# Reading a nanobody interface on a LytTR domain, one mutation at a time

## The two chains

The target is an HTH LytTR-type domain-containing protein from Aliidiomarina, possibly only one domain of the full protein. LytTR domains are best known as DNA-binding modules of bacterial regulators.

Target sequence: MFDIHQELFAAKSAPGIVEVIRLSNVSHIKASGNYVDFELLNGHVFHRMTLTRLKEQLPAHFIQVHRSFIINLAHLQRLQSELGRYTECVLTGGKTVPIGKQYRKMLLDLLRIDQSDHVD

The binder is a nanobody, a single antibody domain that reaches its target largely through three loops, CDR1 to CDR3.

Starting binder sequence: EVQLVESGGGLVQPGGSLRLSCAASGVTSSRGLMGWFRQAPGKGREFVATHTDYNGGGRTNYADSVKGRFTISRDNAGNSVYLQMNSLRAEDTAVYYCLFLPLPPDSGNPLYAYWGQGTQVTVSS

Structure prediction before any mutation:
Amino acid sequence: MFDIHQELFAAKSAPGIVEVIRLSNVSHIKASGNYVDFELLNGHVFHRMTLTRLKEQLPAHFIQVHRSFIINLAHLQRLQSELGRYTECVLTGGKTVPIGKQYRKMLLDLLRIDQSDHVD
Amino acid sequence: EVQLVESGGGLVQPGGSLRLSCAASGVTSSRGLMGWFRQAPGKGREFVATHTDYNGGGRTNYADSVKGRFTISRDNAGNSVYLQMNSLRAEDTAVYYCLFLPLPPDSGNPLYAYWGQGTQVTVSS
Repeated sequence: MFDIHQELFAAKSAPGIVEVIRLSNVSHIKASGNYVDFELLNGHVFHRMTLTRLKEQLPAHFIQVHRSFIINLAHLQRLQSELGRYTECVLTGGKTVPIGKQYRKMLLDLLRIDQSDHVD
Repeated sequence: EVQLVESGGGLVQPGGSLRLSCAASGVTSSRGLMGWFRQAPGKGREFVATHTDYNGGGRTNYADSVKGRFTISRDNAGNSVYLQMNSLRAEDTAVYYCLFLPLPPDSGNPLYAYWGQGTQVTVSS
């Protein structure tokens, strides 16, 4: 029995194939229809699940930042700003993930980025 | 430039206590998220606790595995974060890393994540 709250996740990557993923190696996760794509440092692994259901199973430091993306806070290097707005997460290895408009406020509140410091 | 220095790790018996400290220097603001992650041998970094500064009040979050045993706190200036670890277990053995996401002067600047070098906690009889 895998302990989902610690480190390992069992991904059903293909019919009859289970791959064990070390969550610490996952920088982000992308939705692709009824599958999610775990982006690892050295590759990727697919899993048959919606992003919504997957989020319920992930540790709290996996944060949804876009309709189609969850990031691992342990891999966050910075939030990139354009025209006074945070638009992308930059992750380990220089990988980038967009911040969705409807997720920006929630992300800023989670990180305590004060909107009143937001001056033109 | 921002630097984080962790301290307070060590060897302790099961059921014992330790207090970790993380001091930030080179900051222009004491505001932002600070917290702790840990990494056990053969595993990746696991979330432990965060503390945010919000007009002096702050908000705390804990991993389920440490709730009720660990307490995160922050000094008055917000330049240091502490982790009081009570009722320690063998499973708490790990290198503990401090994380800081300092609030930039304005949203025209990127928000950078800073990590400390880590401090070893070993819980063993």

Both chains are numbered sequentially from their first residue. The structures and the outcomes below all come from computation; nothing here has been measured at the bench.

## The site

Picture the target surface in three parts. One is a strand edge, Q77 to S81, with Y86 nearby. Next to it is a greasy helical patch that includes L73, A74 and L111. The third is the C-terminal stretch, where R112 sits close to the acidic residues D109, D114 and D117.

In the starting model, the binder's CDR3 lies along the strand edge. Its L111 and A113 pair backbone to backbone with target L79 and Q77. Binder L99 and L101 cover target L73 and L111, while framework residues F37, F47 and W115 rest against target H61 and A74. On the charged side, binder R31 forms a salt bridge with target D114.

Each trial modifies the current lead, which at first is the starting design. A variant replaces the lead only if it is predicted to bind better.

## Trial 1: G32A and Y54E

Both mutations are in the binder's outer loops. In CDR1, G32 makes only slight contact with target L111. In CDR2, Y54 lies against target R112.

Binding to the target is what is examined for the G32A and Y54E variant, and the predicted result is parity with the running best. The current lead stays.

Neither A32 nor E54 keeps a steady target contact, and binder L101 loses its contact with target L111. Since the prediction hardly moves, the tyrosine's contact with R112 is probably not essential.

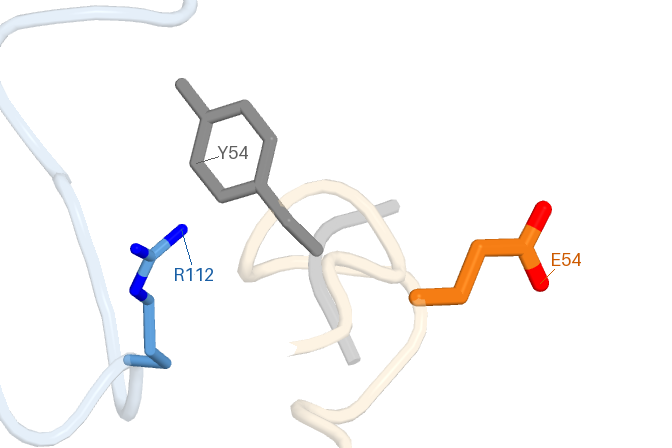
Y54E beside target R112, with the old side chain in gray, the new one in orange and the target's residues in blue. Each close-up shows one of several predicted models, with close polar atoms joined by dashes; the text goes by what most predictions agree on, which may be fewer bonds.

## Trial 2: R31H and D106M

R31, in CDR1, holds the salt bridge to target D114. D106, in CDR3, only grazes target Y86.

The R31H and D106M variant of the binder loses affinity in the prediction, and by a large margin. The current lead stays.

The model finds no reliable placement for this variant, so its new contacts can't be read. Histidine carries less positive charge than arginine near neutral pH, which may weaken the attraction to D114, but D106M could share the blame.

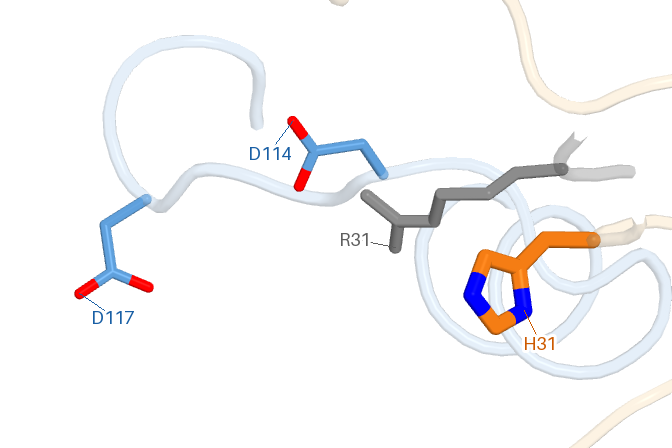
R31H near target residues D114 and D117.

## Trial 3: S107L

S107 sits in CDR3 beside the target's strand edge. Its backbone hydrogen-bonds to target S81, its side chain hydrogen-bonds to the backbone of G84, and it also touches Y86.

Here's my read on S107L: probably a gain in affinity, going by the prediction. S107L is carried forward in the new current lead.

L107 keeps the backbone bond to S81 and gives up the side-chain bond to G84. In exchange it lies against target G84, Y86 and L108. The likely reason is that a larger, nonpolar side chain suits this partly greasy spot better than a small polar one.

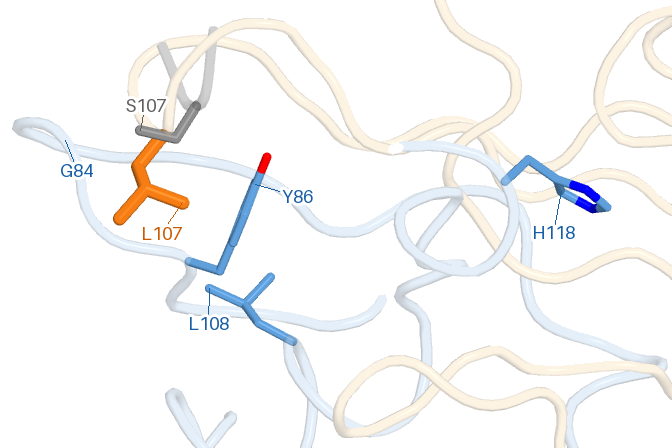
S107L near target residues G84, Y86, L108 and H118.

## Trial 4: D53Y, L101I and A113T

D53, in CDR2, touches target I113 and hydrogen-bonds to the backbone of D114, though its negative charge sits near those of D114 and D117. In CDR3, L101 rests on target L76, and A113 pairs backbone to backbone with Q77.

Binding to the target is what is examined for the D53Y, L101I and A113T variant, and the predicted result is a large loss relative to the running best. The lead from Trial 3 stays.

No dependable pose emerges. Three positions change at once, two of them in the CDR3 core of the interface, so the loss can't be assigned to any one.

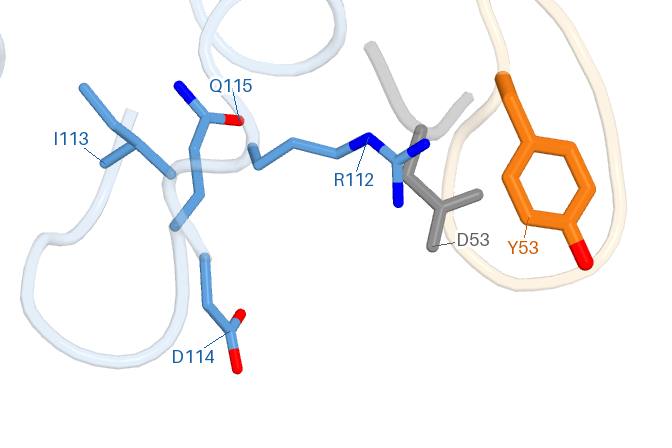
D53Y near target residues R112, I113, D114 and Q115.

## Trial 5: R31Q

This mutation tests position 31 alone. In the current lead, R31 has only light contact with target R112 and I113, and the salt bridge to D114 is no longer listed.

The R31Q variant of the binder loses affinity in the prediction, again by a large margin. The lead stays.

The variant's pose is too uncertain to interpret. Glutamine is polar but uncharged, so losing the positive charge near an acidic stretch may matter. The lead's light contacts alone don't explain so large a drop.

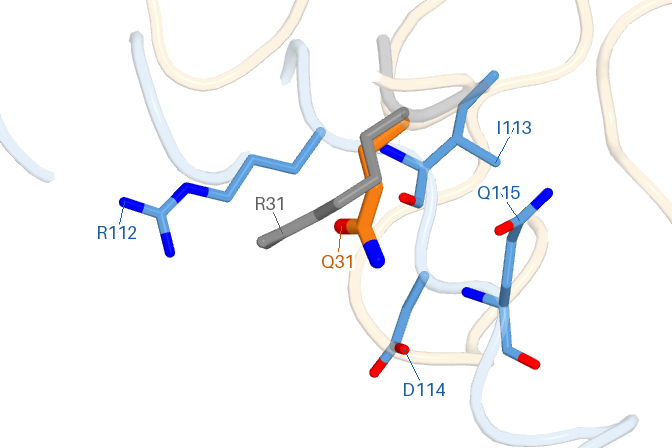
R31Q laid onto the earlier design's pose, near target residues R112, I113, D114 and Q115.

## Trial 6: D53N and G108Q

D53 has the same contacts as in Trial 4: I113, the backbone of D114, and an uneasy closeness to acidic D114 and D117. G108, in CDR3, brushes target S81 and G84.

Here's my read on D53N and G108Q: probably a loss in affinity, and a large one by prediction. The lead stays.

The modelled complex isn't trustworthy enough to show new contacts. Glutamine is far bulkier than glycine, so crowding beside the strand edge is a plausible cause, but this pair can't separate the two mutations.

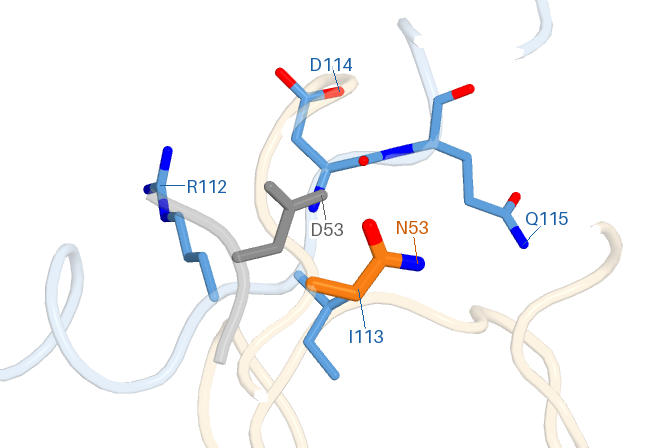
D53N laid onto the earlier design's pose, near target residues R112, I113, D114 and Q115.

## Trial 7: L103M and L111V

Both mutations swap one nonpolar CDR3 side chain for another. Binder L103 lies against target R112. Binder L111 pairs through its backbone with target L79 and covers L79 and Y86.

Binding to the target is what is examined for the L103M and L111V variant, and the predicted result is a gain over the running best. Both mutations join S107L in the new current lead.

M103 now reaches target V119. V111 keeps its backbone pairing and its contacts with L79 and Y86, and adds I113. Binder L101 loses its contact with L76. The smaller valine may simply fit better here, though the gain belongs to the pair.

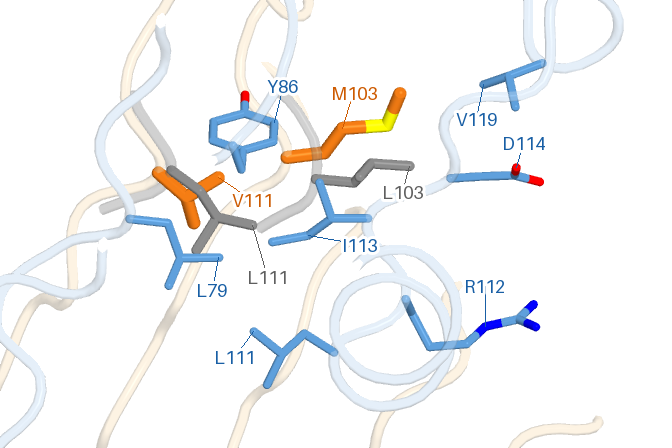
L111V and L103M near target residues including L79, Y86, R112, I113 and V119.

## Trial 8: L99I and P110F

L99, in CDR3, covers target L73. P110 sits further along the same loop, in light contact with target R78, L79, Q80 and Y86.

The L99I and P110F variant of the binder loses affinity in the prediction, and the drop is large. The lead from Trial 7 stays.

The model can't place this variant with confidence. Phenylalanine is much larger than proline and could crowd the strand edge, but L99I alters a core contact too, so the cause stays open.

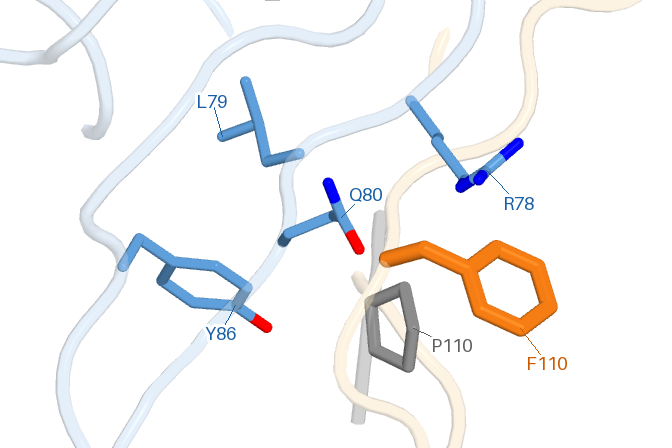
P110F near target residues R78, L79, Q80 and Y86.

## Trial 9: D53E and V111L

In the current lead, D53 has only slight contact with target R112. V111 pairs with L79 and covers L79, Y86 and I113. This variant restores leucine at position 111 and lengthens the acid at 53.

Here's my read on D53E and V111L: probably a loss in affinity, a clear one in the prediction. The lead stays.

E53 still only skims R112. L111 keeps the pairing and its contacts with L79 and Y86 but loses I113. That agrees with valine's size suiting this position, although D53E may contribute.

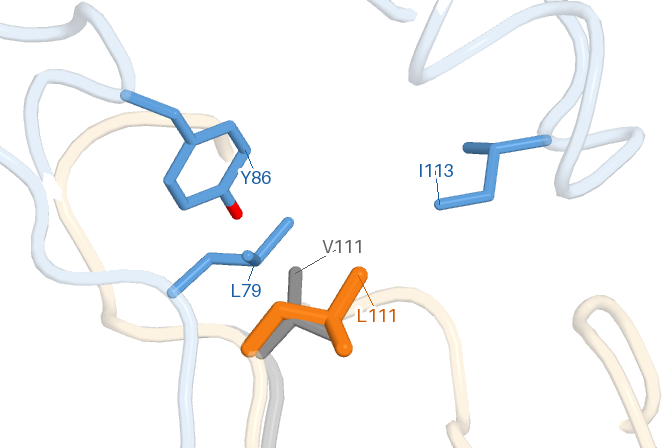
V111L near target residues L79, Y86 and I113.

## Trial 10: L107F

L107 bonds through its backbone to target S81, and its side chain lies against G84, Y86 and Q115.

Binding to the target is what is examined for the L107F variant, and the predicted result is parity with the running best. The lead stays.

F107 keeps all of those contacts and adds L108 and I113, while binder R31 regains its salt bridge to D114. More contacts bring no predicted gain. Perhaps leucine already supplies most of the nonpolar cover this spot can use.

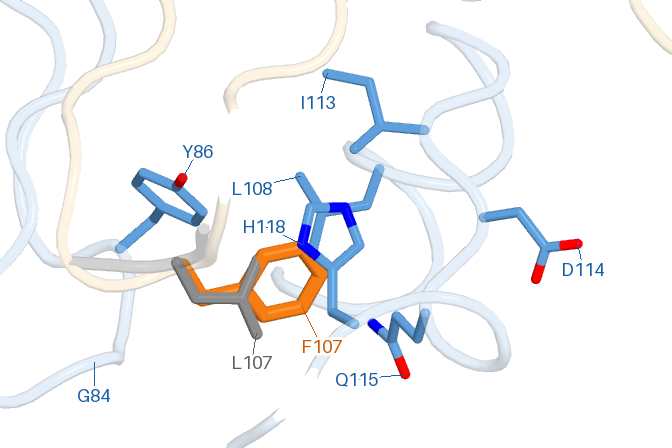
L107F near target residues including G84, Y86, L108, I113 and Q115.

## Trial 11: D53N, Y54K and A113S

D53 still has slight contact with target R112, and Y54 has no steady contact. A113 pairs backbone to backbone with Q77 and rests against it.

The D53N, Y54K and A113S variant of the binder gains affinity in the prediction. All three mutations are carried into the new current lead.

N53 and K54 make no more contact than the residues they replace. S113 keeps everything A113 had and adds a side-chain hydrogen bond to the backbone of target L76. That small polar addition is the clearest visible reason, but the three mutations aren't tested separately.

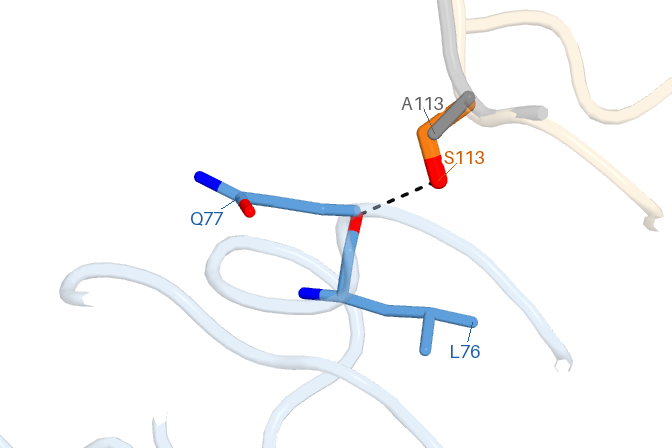
A113S near target residues L76 and Q77.

## Trial 12: R31Q and G108Q

Both substitutions have appeared before, but on earlier leads. R31 now sits near the like charge of target R112. G108 still brushes S81 and G84.

Here's my read on R31Q and G108Q: probably a loss in affinity, and a large one by prediction. The lead from Trial 11 stays.

Again there is no pose worth reading. Removing R31's charge relieves its closeness to R112 yet doesn't rescue the variant, so that repulsion is evidently not the main issue. The bulk of Q108 may add to the problem.

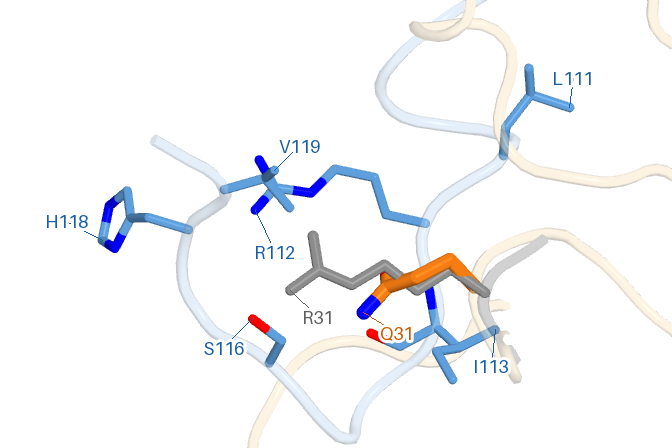
R31Q laid onto the earlier design's pose, near target residues including L111, R112, I113 and H118.

## Trial 13: P104M

P104 is in the middle of CDR3, in marginal contact with target Y86.

Binding to the target is what is examined for the P104M variant, and the predicted result is a large loss relative to the running best. The lead stays.

M104 lightly meets Y86 and D114, and binder M103 gains R112. Meanwhile binder L101 loses L73 and L107 loses G84. Proline is rigid and methionine flexible, so the loop may no longer hold its leucines in place.

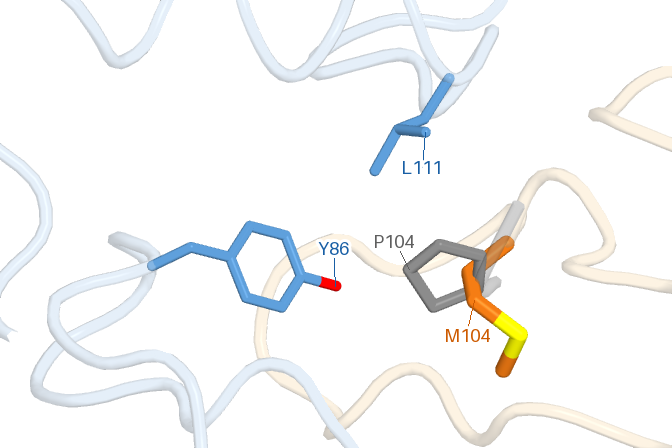
P104M near target residues Y86 and L111.

## Trial 14: L101T

Binder L101, in CDR3, sits against two target leucines, L73 and L111.

The L101T variant of the binder loses affinity in the prediction, by a large margin. The lead stays.

The model offers no firm pose. Threonine is smaller and more polar than leucine, so it probably makes a poor partner for this greasy patch.

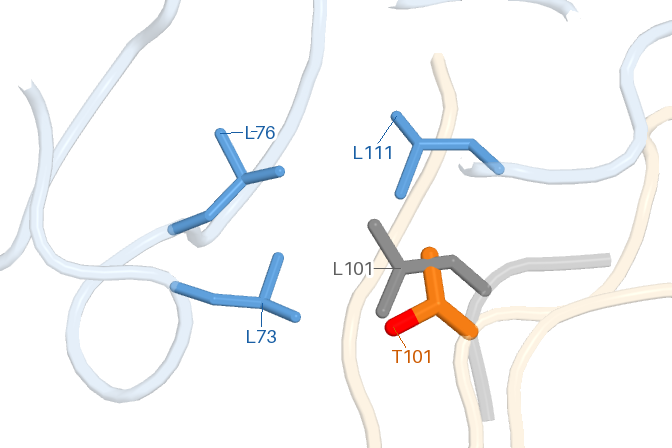
L101T near target residues L73, L76 and L111.

## Trial 15: P104Y

P104 returns, this time replaced by a large aromatic residue. The proline's own contact, with target Y86, is marginal.

Here's my read on P104Y: probably a loss in affinity, again large in the prediction. The lead stays.

The variant's placement is unresolved. Tyrosine and methionine differ in size and polarity, but both lack proline's rigidity, which may be what this position needs.

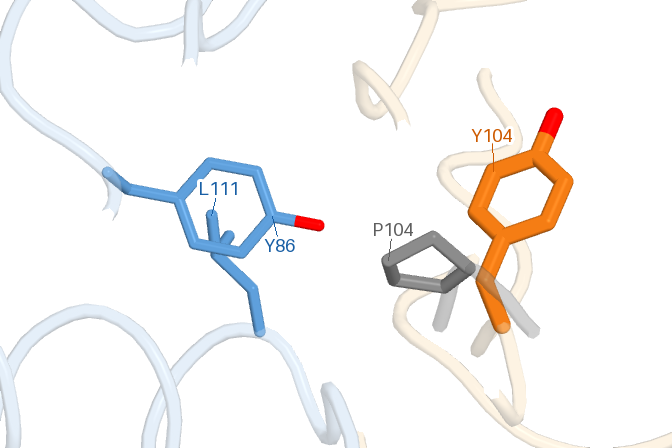
P104Y near target residues Y86 and L111.

## Trial 16: T52S and N109I

T52, in CDR2, lightly touches target L110 and R112. N109, in CDR3, hydrogen-bonds through its backbone to Y86.

Binding to the target is what is examined for the T52S and N109I variant, and the predicted result is a large loss relative to the running best. The lead stays.

S52 keeps only R112, and I109 retains the backbone bond. Binder R31 regains D114, and L107 and S113 each add a hydrogen bond, yet L101 loses L73 and L107 loses G84. The contacts don't fully explain the size of the drop, and the two mutations can't be separated.

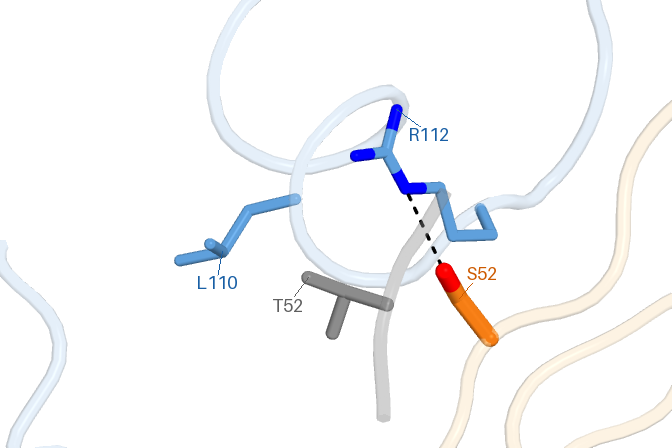
T52S near target residues L110 and R112.

## The final design

The overall best is the lead from Trial 11. It carries D53N, Y54K, L103M, S107L, L111V and A113S, and its predicted binding is far better than the starting design's.

Final binder sequence: EVQLVESGGGLVQPGGSLRLSCAASGVTSSRGLMGWFRQAPGKGREFVATHTNKNGGGRTNYADSVKGRFTISRDNAGNSVYLQMNSLRAEDTAVYYCLFLPMPPDLGNPVYSYWGQGTQVTVSS

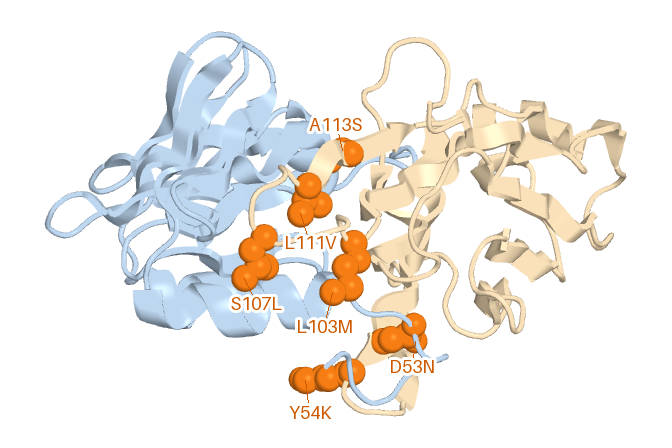
The whole final complex, with the target in pale blue, the binder in pale orange and the side chains that differ from the start as orange spheres.

## What this target wants from a binder

The predictions favor a CDR3 that lies along the target's strand edge and keeps its backbone bonds to Q77, L79, S81 and Y86. Those bonds aren't enough on their own, since the Trial 16 variant retains one at position 109 and still falls far behind.

On that frame, each position asks for a particular side chain. Position 107 favors a sizeable nonpolar one against G84 and Y86: leucine beats serine, and phenylalanine only matches leucine. Position 111 seems to prefer valine to leucine, though other mutations come along in both comparisons. At 113, small serine looks promising for its extra bond to L76, while threonine appears only in a losing combination.

Keep leucine at 101, facing target L73 and L111; threonine there is predicted to be very costly. Keep proline at 104 as well, even though it touches little, because both replacements fail badly in the predictions. Leucine at 99 covers L73 and is best left alone until isoleucine is tested by itself.

Arginine at 31 is worth keeping. Replacing it with glutamine alone is predicted to be very harmful, although its contacts shift from model to model and never fully explain why. CDR2 positions 53 and 54 touch little in the final model, and asparagine and lysine are acceptable there as part of the winning set.

Finally, be wary of bulk at 108 and 110, where glutamine and phenylalanine appear only in variants with large predicted losses. And don't judge a design by counting contacts: in these predictions, added contacts sometimes bring no gain at all.